The target was bacterial D,D-heptose 1,7-bisphosphate phosphatase.

Target sequence: MRSEHDPGAFLDRDGVINVDIGYPHRPEDFRFIEGAPEAIRQLNRHGYKVIVVTNQSGVARGLFDEAAVEHFHNHMCAELARHDAFIDAIYMCPYHPDGQVERYRADHPDRKPGPGMILRAQKDYHIDLSRSFMIGDKESDMKAAQAAGVPGYLFKGGNLVNLIELILKQIGRPLER

Starting binder: MFSEEDEEKIQKYLQEKVDRFTPKELEIQLKKNKENYEIAKKQLPEEYQDIVEFIYIAIVLIEKKLKEQ

Structure prediction before any mutation:
């Protein structure tokens, strides 16, 4: 029985947190989107659980394995910590219906535009979706947000801090009570 | 390896993260971090040992928090 829940800030990974170079998967592929560490730090300070939800169809395509994805994520989190920021949890979908690797060939509910990763995070971390939002750079992100019942914000480039400040002003700060 | 200043920052911010989780959520985090630690220790070359250290610090802080319950 839950009596109090934090809001969630659901973020796409590629094109929002890190520069999308096409299937980035090695730690040396990682470069921050401008303002991403500060944007995440602002979310931390406003009481959001920061949740990454990312399609990683490169796994289904045989370009890299799940361990490579985990190494990339561990590197990302360590680099964020150097900037006083943290991600609360990361969800990735390695499936694709046209995947070349048989065990990952599926139309999985976690794959955006489906809401599966958002809904699993809500259950796992007791997220109050009514005070939550998503940021992504693709239509599939906006559709995943809509399917989960949270507002979606399209990041069109530039400094991510500018978008975060706009969102926080529009929906107000999370209530601490 | 992290510098002394970076290690203090990392411990501070990991502690803030850990303090926001319920015991049940900490168990989820602990399981994921232990799996990641095993993989990272085995597979990452020496130049990425900062990543291995980061995961280890997270495990220590989570276990300490759970023990305080």
């Amino acid at each position: 029985m839950r009596s109090e829940h934090d809001p969630g800030a659901f973020l796409d990974r590629d094109g929002v947190i890190n520069v999308d170079i096409g299937y980035p998967h090695r730690p040396e592929d990682f470069r921050f989107i401008e303002g991403a560490p500060e944007a995440i730090r602002q979310l931390n300070r406003h009481g959001y659980k920061v949740i990454v939800v990312t399609n990683q169809s490169g796994v289904a395509r045989g370009l890299f394995d799940e361990a490579a994805v985990e190494h990339f994520h561990n590197h990302m989190c360590a680099e964020l910590a150097r900037h006083d920021a943290f991600i609360d949890a990361i969800y990735m979908c390695p499936y694709h219906p046209d995947g070349q690797v048989e065990r990952y060939r599926a139309d999985h509910p976690d794959r955006k535009p489906g809401p599966g990763m958002i809904l699993r995070a809500q259950k796992d971390y007791h997220i109050d979706l009514s005070r939550s939002f998503m940021i992504g750079d693709k239509e599939s992100d906006m559709k995943a947000a809509q399917a989960a019942g949270v507002p979606g914000y399209l990041f069109k480039g530039g400094n991510l801090v500018n978008l975060i400040e706009l969102i926080l002003k529009q929906i107000g700060r999370p209530l601490e009570r | 390896m992290f510098s002394e200043e970076d290690e203090e920052k990392i411990q501070k911010y990991l502690q803030e993260k850990v303090d926001r989780f319920t015991p049940k959520e900490l168990e989820i985090q602990l399981k994921k971090n232990k799996e990641n630690y095993e993989i990272a220790k085995k597979q990452l070359p020496e130049e990425y040992q900062d990543i291995v250290e980061f995961i280890y610090i997270a495990i220590v802080l989570i276990e300490k928090k759970l023990k305080e319950q």

Every structure and effect here was computed, with effects drawn from comparing predicted interfaces, and nothing was measured.

## Mutant 1

We begin with two binder replacements, Lys17Met and Glu25Leu. Lys17 lay against the target's Phe86 and Asp88 and hydrogen-bonded to the Ile87 backbone, while Glu25 rested on the target's Tyr125. Predicted binding was greatly enhanced, and this mutant became the running best.

Met17 kept only Phe86, and Leu25 just grazed Tyr125. Elsewhere, the binder's Asp6 and Lys9 settled against the target's Arg82. Nonpolar side chains may have suited the aromatic neighbours, but neither replacement was tested alone.

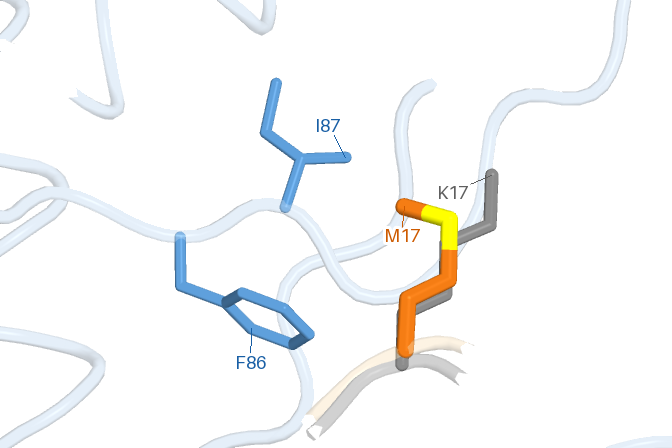
Lys17Met near the target's Phe86 and Ile87, with the old side chain gray, the new one orange and target residues blue. Dashes in these pictures mark polar contacts in a single prediction; the text counts only contacts that most of the models share.

## Mutant 2

Next came Asp6Ala with Arg20Ser. In the first helix, Asp6 formed a salt bridge with the target's Arg82, and Arg20 formed one with Asp88 while touching Phe86. The result was predicted to bind far more loosely than the running best.

No reliable pose emerged. Short, neutral side chains could preserve neither charge pair, and either loss might have been responsible.

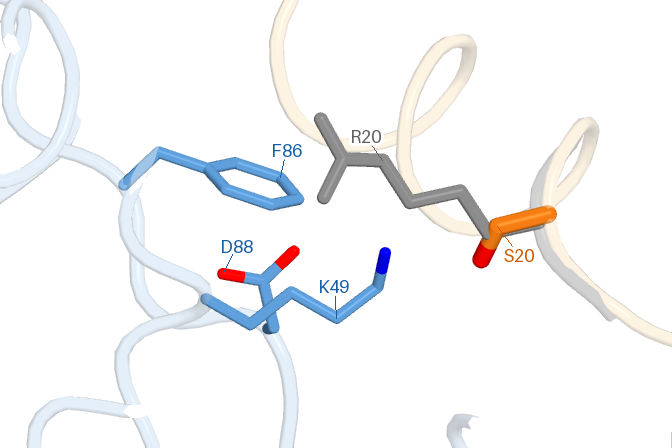
Arg20Ser beside the target's Lys49, Phe86 and Asp88.

## Mutant 3

Ile39Tyr changed a second-helix residue that sat against the target's Ala67. From what the model said, it likely diminished binding sharply.

The binder could not be placed with confidence. Perhaps the tyrosine ring was too bulky to lie so close to the target's helix.

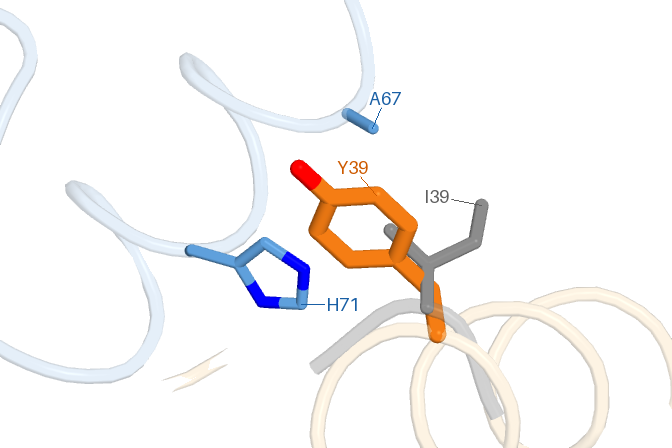
Ile39Tyr near the target's Ala67 and His71.

## Mutant 4

Asp6Arg reversed the charge that paired with the target's Arg82. Predicted affinity, with the running best as reference, decreased steeply.

The pose became uncertain. Setting one arginine against another probably turned attraction into repulsion, and the failure of the earlier alanine mutant also fitted a need for an acid here.

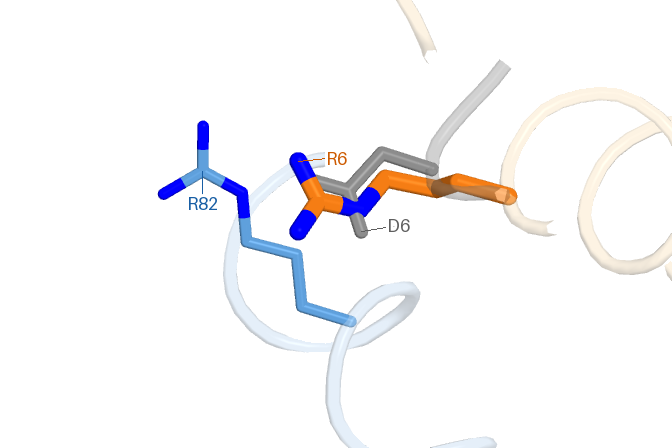
Asp6Arg beside the target's Arg82.

## Mutant 5

This mutant combined Arg20Met and Ala40Ser. Arg20 met the target's Phe86 and Asp88, whereas Ala40, in the second helix, only brushed His71. Modelled binding was greatly diminished.

There was no trustworthy pose. Methionine offered length without a charge for Asp88, a plausible cause, though the serine could have contributed.

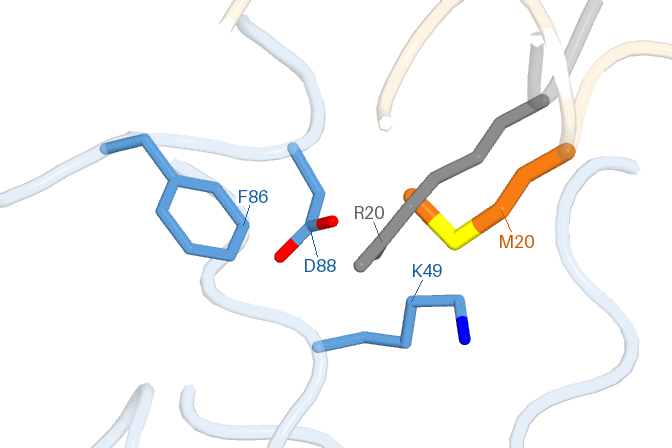
Arg20Met beside the target's Lys49, Phe86 and Asp88.

## Mutant 6

Now consider Leu14His, at a first-helix position with no steady hold on the target. This binder was predicted to be far tighter, and it took over as the running best.

His14 made no lasting contact either. Elsewhere, the binder's Asn36 and Gln43 gained hydrogen bonds to the target's Glu70 and His71, and Phe21 reached Tyr125, while the binder's Phe2, Met17 and Ile39 lost contacts. The helices may have shifted, but direct contacts did not explain the gain.

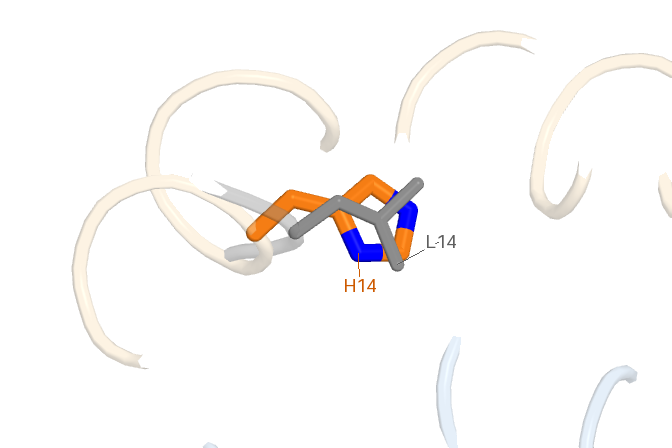
Leu14His, with no target residue close enough to be drawn.

## Mutant 7

Phe54Lys replaced a third-helix ring that lay across the target's Asn74, Cys77 and Ala78. According to the model, it likely weakened binding severely.

No dependable pose was found. That largely nonpolar patch presumably suited a broad ring better than a flexible chain with a charged tip.

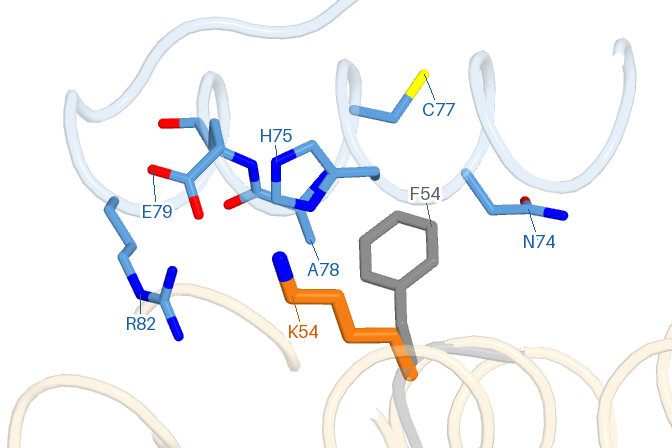
Phe54Lys near the target's Asn74, Cys77, Ala78 and Arg82.

## Mutant 8

Here Arg20Tyr came with Leu44Met. Arg20 now paired with the target's Asp88 close to the like charge of Lys49, and Leu44, in a binder loop, leaned on the target's His71. Computed affinity fell far below that of the running best.

The model could not settle on a pose. The lost salt bridge was a likely reason, but this pair could not separate the two effects.

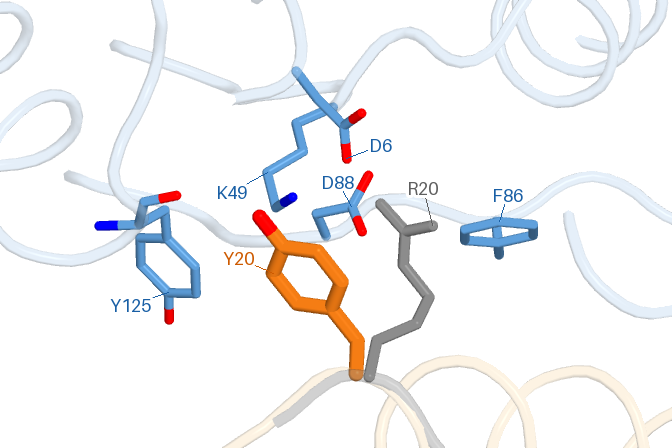
Arg20Tyr near the target's Lys49, Phe86, Asp88 and Tyr125.

## Mutant 9

Ile51Gly removed a third-helix side chain that nestled against the target's Pro27 and His75. Predicted binding was much diminished.

Gly51 only skimmed the target's His71 and Asn74, and the binder's Lys32 lost its salt bridge to Glu70. Glycine probably left a gap and may also have loosened the helix.

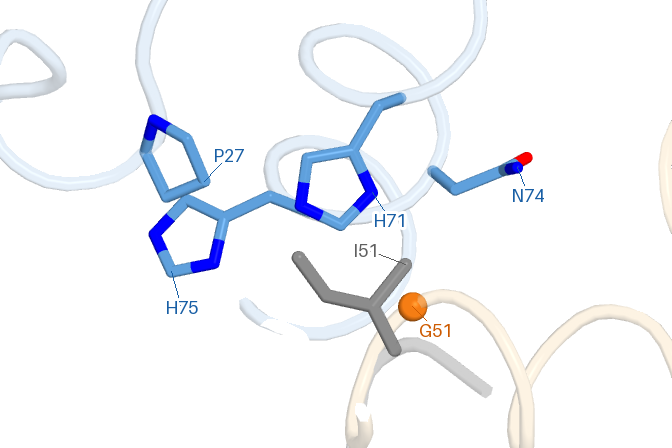
Ile51Gly near the target's Pro27, His71, Asn74 and His75.

## Mutant 10

With Tyr13Leu we return to the first helix. Tyr13 covered the target's Cys77, Ala81, Ala85 and Phe86 and hydrogen-bonded to the Ile87 backbone. The mutant was expected to bind much more loosely than the running best.

Its placement was unreliable. Leucine lacked both the ring's reach and the hydroxyl, and either might have mattered.

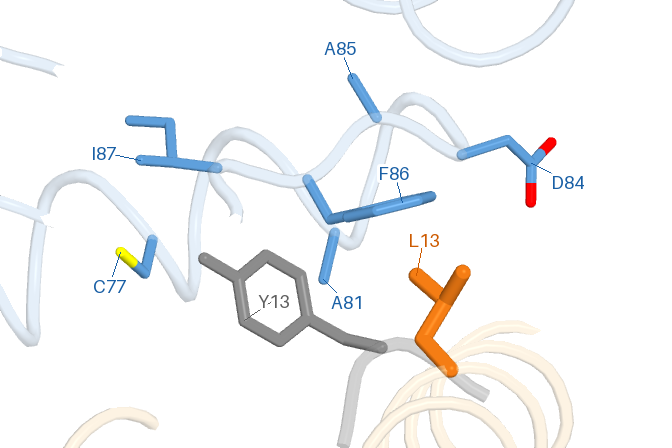
Tyr13Leu near the target's Cys77, Ala81, Phe86 and Ile87.

## Mutant 11

Arg20Tyr then appeared alone, again replacing the partner of the target's Asp88. The model indicated that it likely diminished binding greatly.

Once more the pose was in doubt, so this replacement was damaging even without Leu44Met. Apparently, removing a positive charge near the target's Lys49 did not make up for losing the salt bridge.

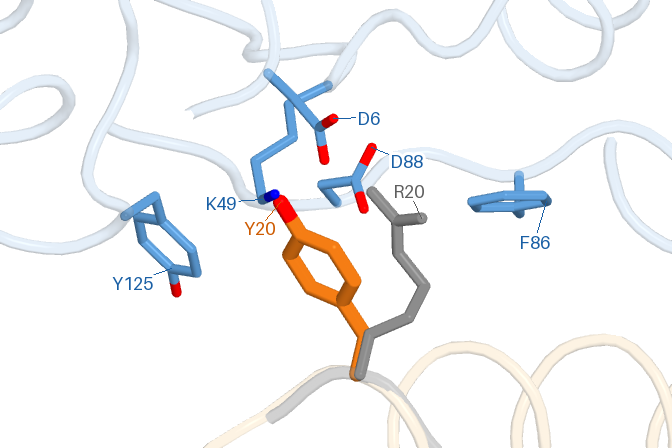
Arg20Tyr near the target's Lys49, Phe86, Asp88 and Tyr125.

## Mutant 12

Lys9Glu was paired with Ile55Leu. Lys9 touched the target's Arg82 and formed a salt bridge with Asp84, while Ile55, in the third helix, rested on Asn74. Relative to the running best, predicted affinity dropped sharply.

No convincing pose remained. Glutamate would be expected to repel Asp84, although leucine's different branching could also have hurt.

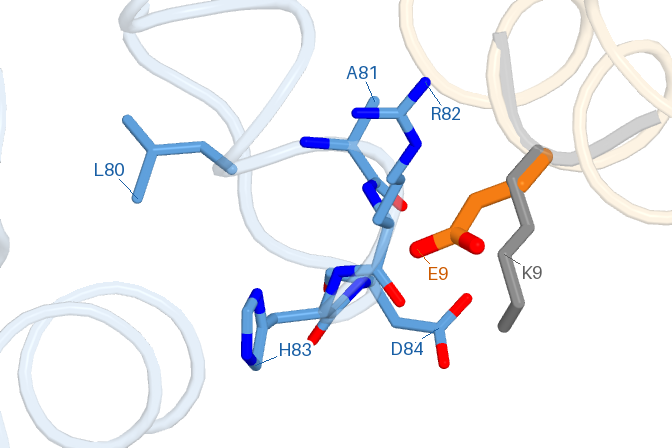
Lys9Glu near the target's Ala81, Arg82 and Asp84.

## Mutant 13

Ile55Ala shortened the side chain resting on the target's Asn74. Computed binding was greatly reduced.

Ala55 had no steady contact. The binder's Gln43 and Leu44 also let go of the target's His71, and its Tyr48 lost a hydrogen bond to the Glu28 backbone. Isoleucine's size and shape seemed to support this whole region.

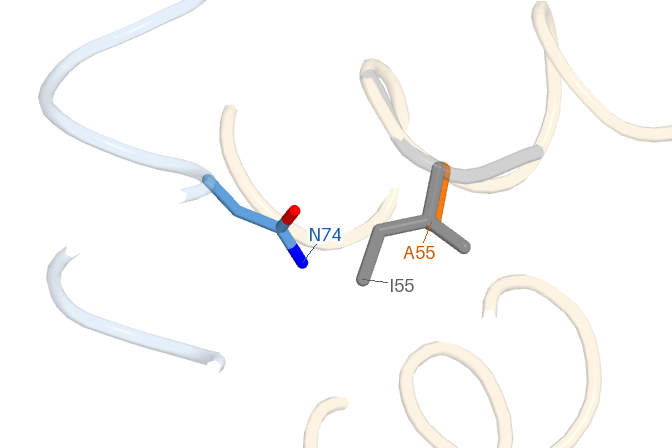
Ile55Ala beside the target's Asn74.

## Mutant 14

Next were Gln29Ile and Ile55Thr. Gln29, in the second helix, scarcely reached the target's Tyr125, and Ile55 met Asn74. The resulting binder was modelled as far looser than the running best.

It had no credible pose. Threonine kept the branching but was smaller and more polar, which may have weakened the packing, though Gln29Ile could have shared the blame.

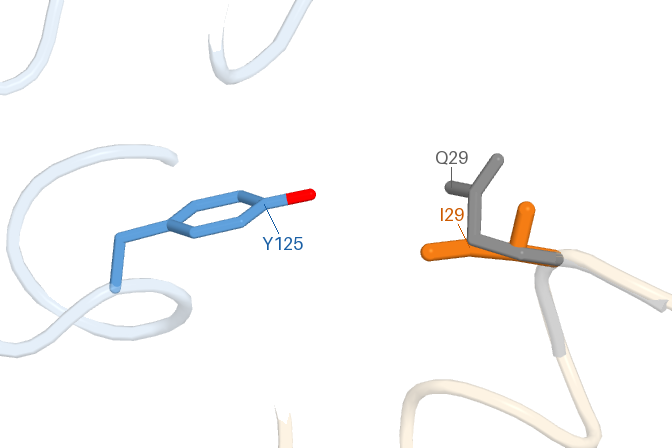
Gln29Ile beside the target's Tyr125.

## Mutant 15

Lys32Leu accompanied Phe54Lys. Lys32, in the second helix, formed a salt bridge with the target's Glu70, and Phe54 covered Asn74, Cys77 and Ala78. By the model's account, the pair likely cost a great deal of binding.

The pose was again unresolved. Phe54Lys had done as much alone, so this told us little about Lys32.

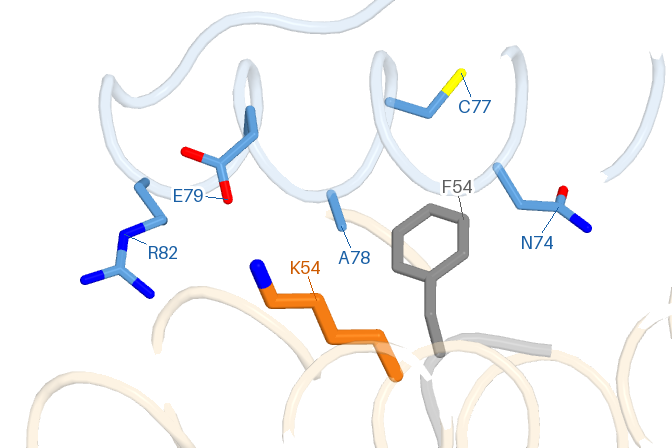
Phe54Lys near the target's Asn74, Cys77, Ala78 and Arg82.

## Mutant 16

Tyr13Ile revisited the ring that spanned the target's Cys77, Ala81, Ala85 and Phe86 and bonded to the Ile87 backbone. Predicted affinity decreased greatly against the running best.

Ile13 touched Ala81, Asp84 and Phe86, but lost Cys77, Ala85 and the hydrogen bond. Together with the leucine result, this suggested that a hydrophobic side chain alone was not enough.

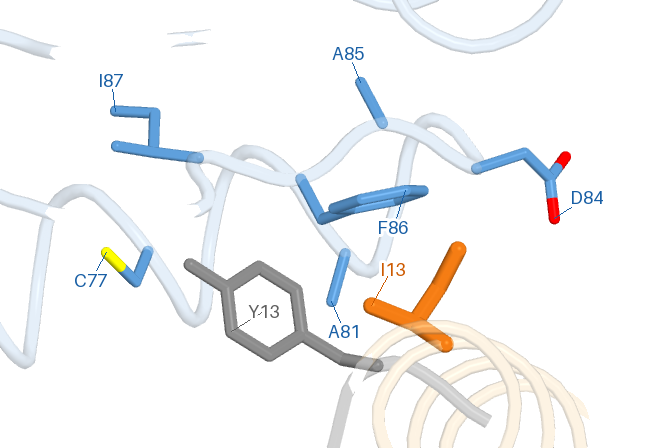
Tyr13Ile near the target's Cys77, Ala81, Asp84, Phe86 and Ile87.

## Mutant 17

Arg20Leu put a branched, nonpolar residue in place of the arginine that paired with the target's Asp88. Modelled binding was severely diminished.

The binder found no secure pose. Serine, methionine, tyrosine and leucine differed widely in shape, yet all lacked positive charge, which pointed to the salt bridge as the common loss.

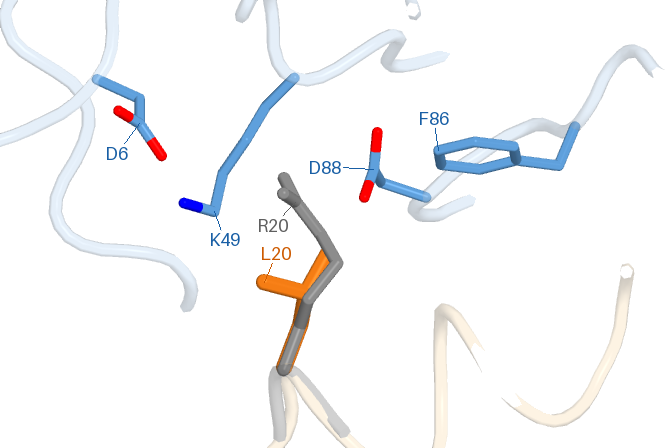
Arg20Leu near the target's Lys49, Phe86 and Asp88.

## Mutant 18

Tyr48His changed a binder loop residue that lay against the target's Pro27 and Glu28 and hydrogen-bonded to the Glu28 backbone. The binder was predicted to be tighter, by a plain if not large margin, and became the running best.

His48 kept Pro27 and hydrogen-bonded to Glu28 itself. The smaller ring may have presented its polar group better to that acidic side chain.

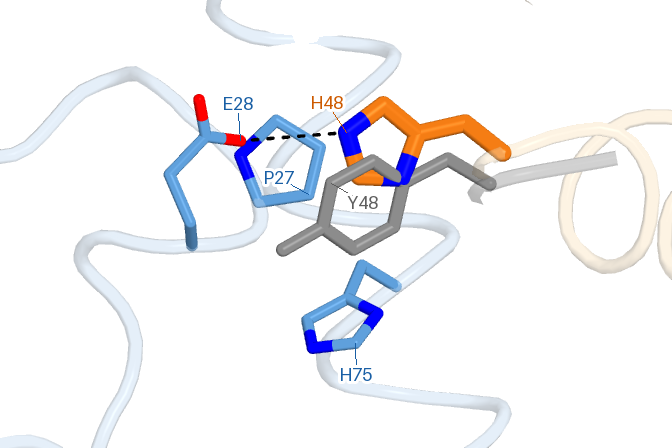
Tyr48His near the target's Pro27, Glu28 and His75.

## What the predictions favored

The overall best design carried Leu14His, Lys17Met, Glu25Leu and Tyr48His. It had a confidently modelled interface and was predicted to bind far better than the start.

Final binder: MFSEEDEEKIQKYHQEMVDRFTPKLLEIQLKKNKENYEIAKKQLPEEHQDIVEFIYIAIVLIEKKLKEQ

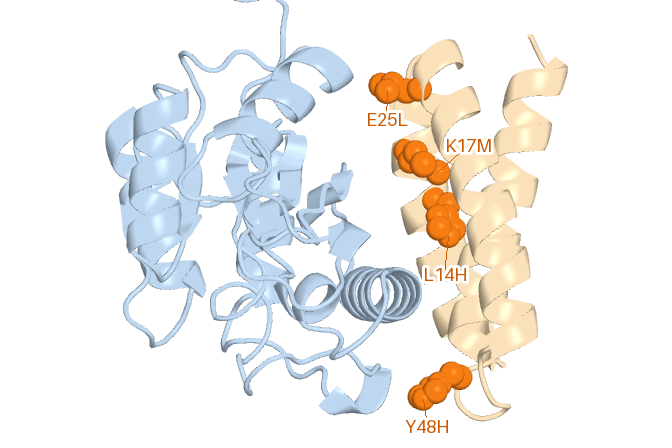
The final complex, with the target pale blue, the binder pale orange and side chains that differ from the start as orange spheres.

So what did this target want? At the centre, the predictions favored large, well-fitted binder side chains: Tyr13 over the target's Cys77, Ala81 and Phe86, with its hydrogen bond to Ile87; Phe54 over Cys77 and Ala78; Ile51 against Pro27 and His75; and Ile55 against Asn74.

Around them, they favored complementary charges, with the binder's Asp6 facing Arg82, its Arg20 facing Asp88 and, less certainly, its Lys9 facing Asp84. Histidine suited position 48 beside the target's Glu28 and, for unclear reasons, position 14. Met17 and Leu25 were supported only as a pair.

The changes to avoid, by these predictions, were reversing the charge at binder position 6, neutralizing 20, trading the rings at 13 or 54 for nonaromatic chains, shrinking 51 or 55, and putting a bulky ring at 39.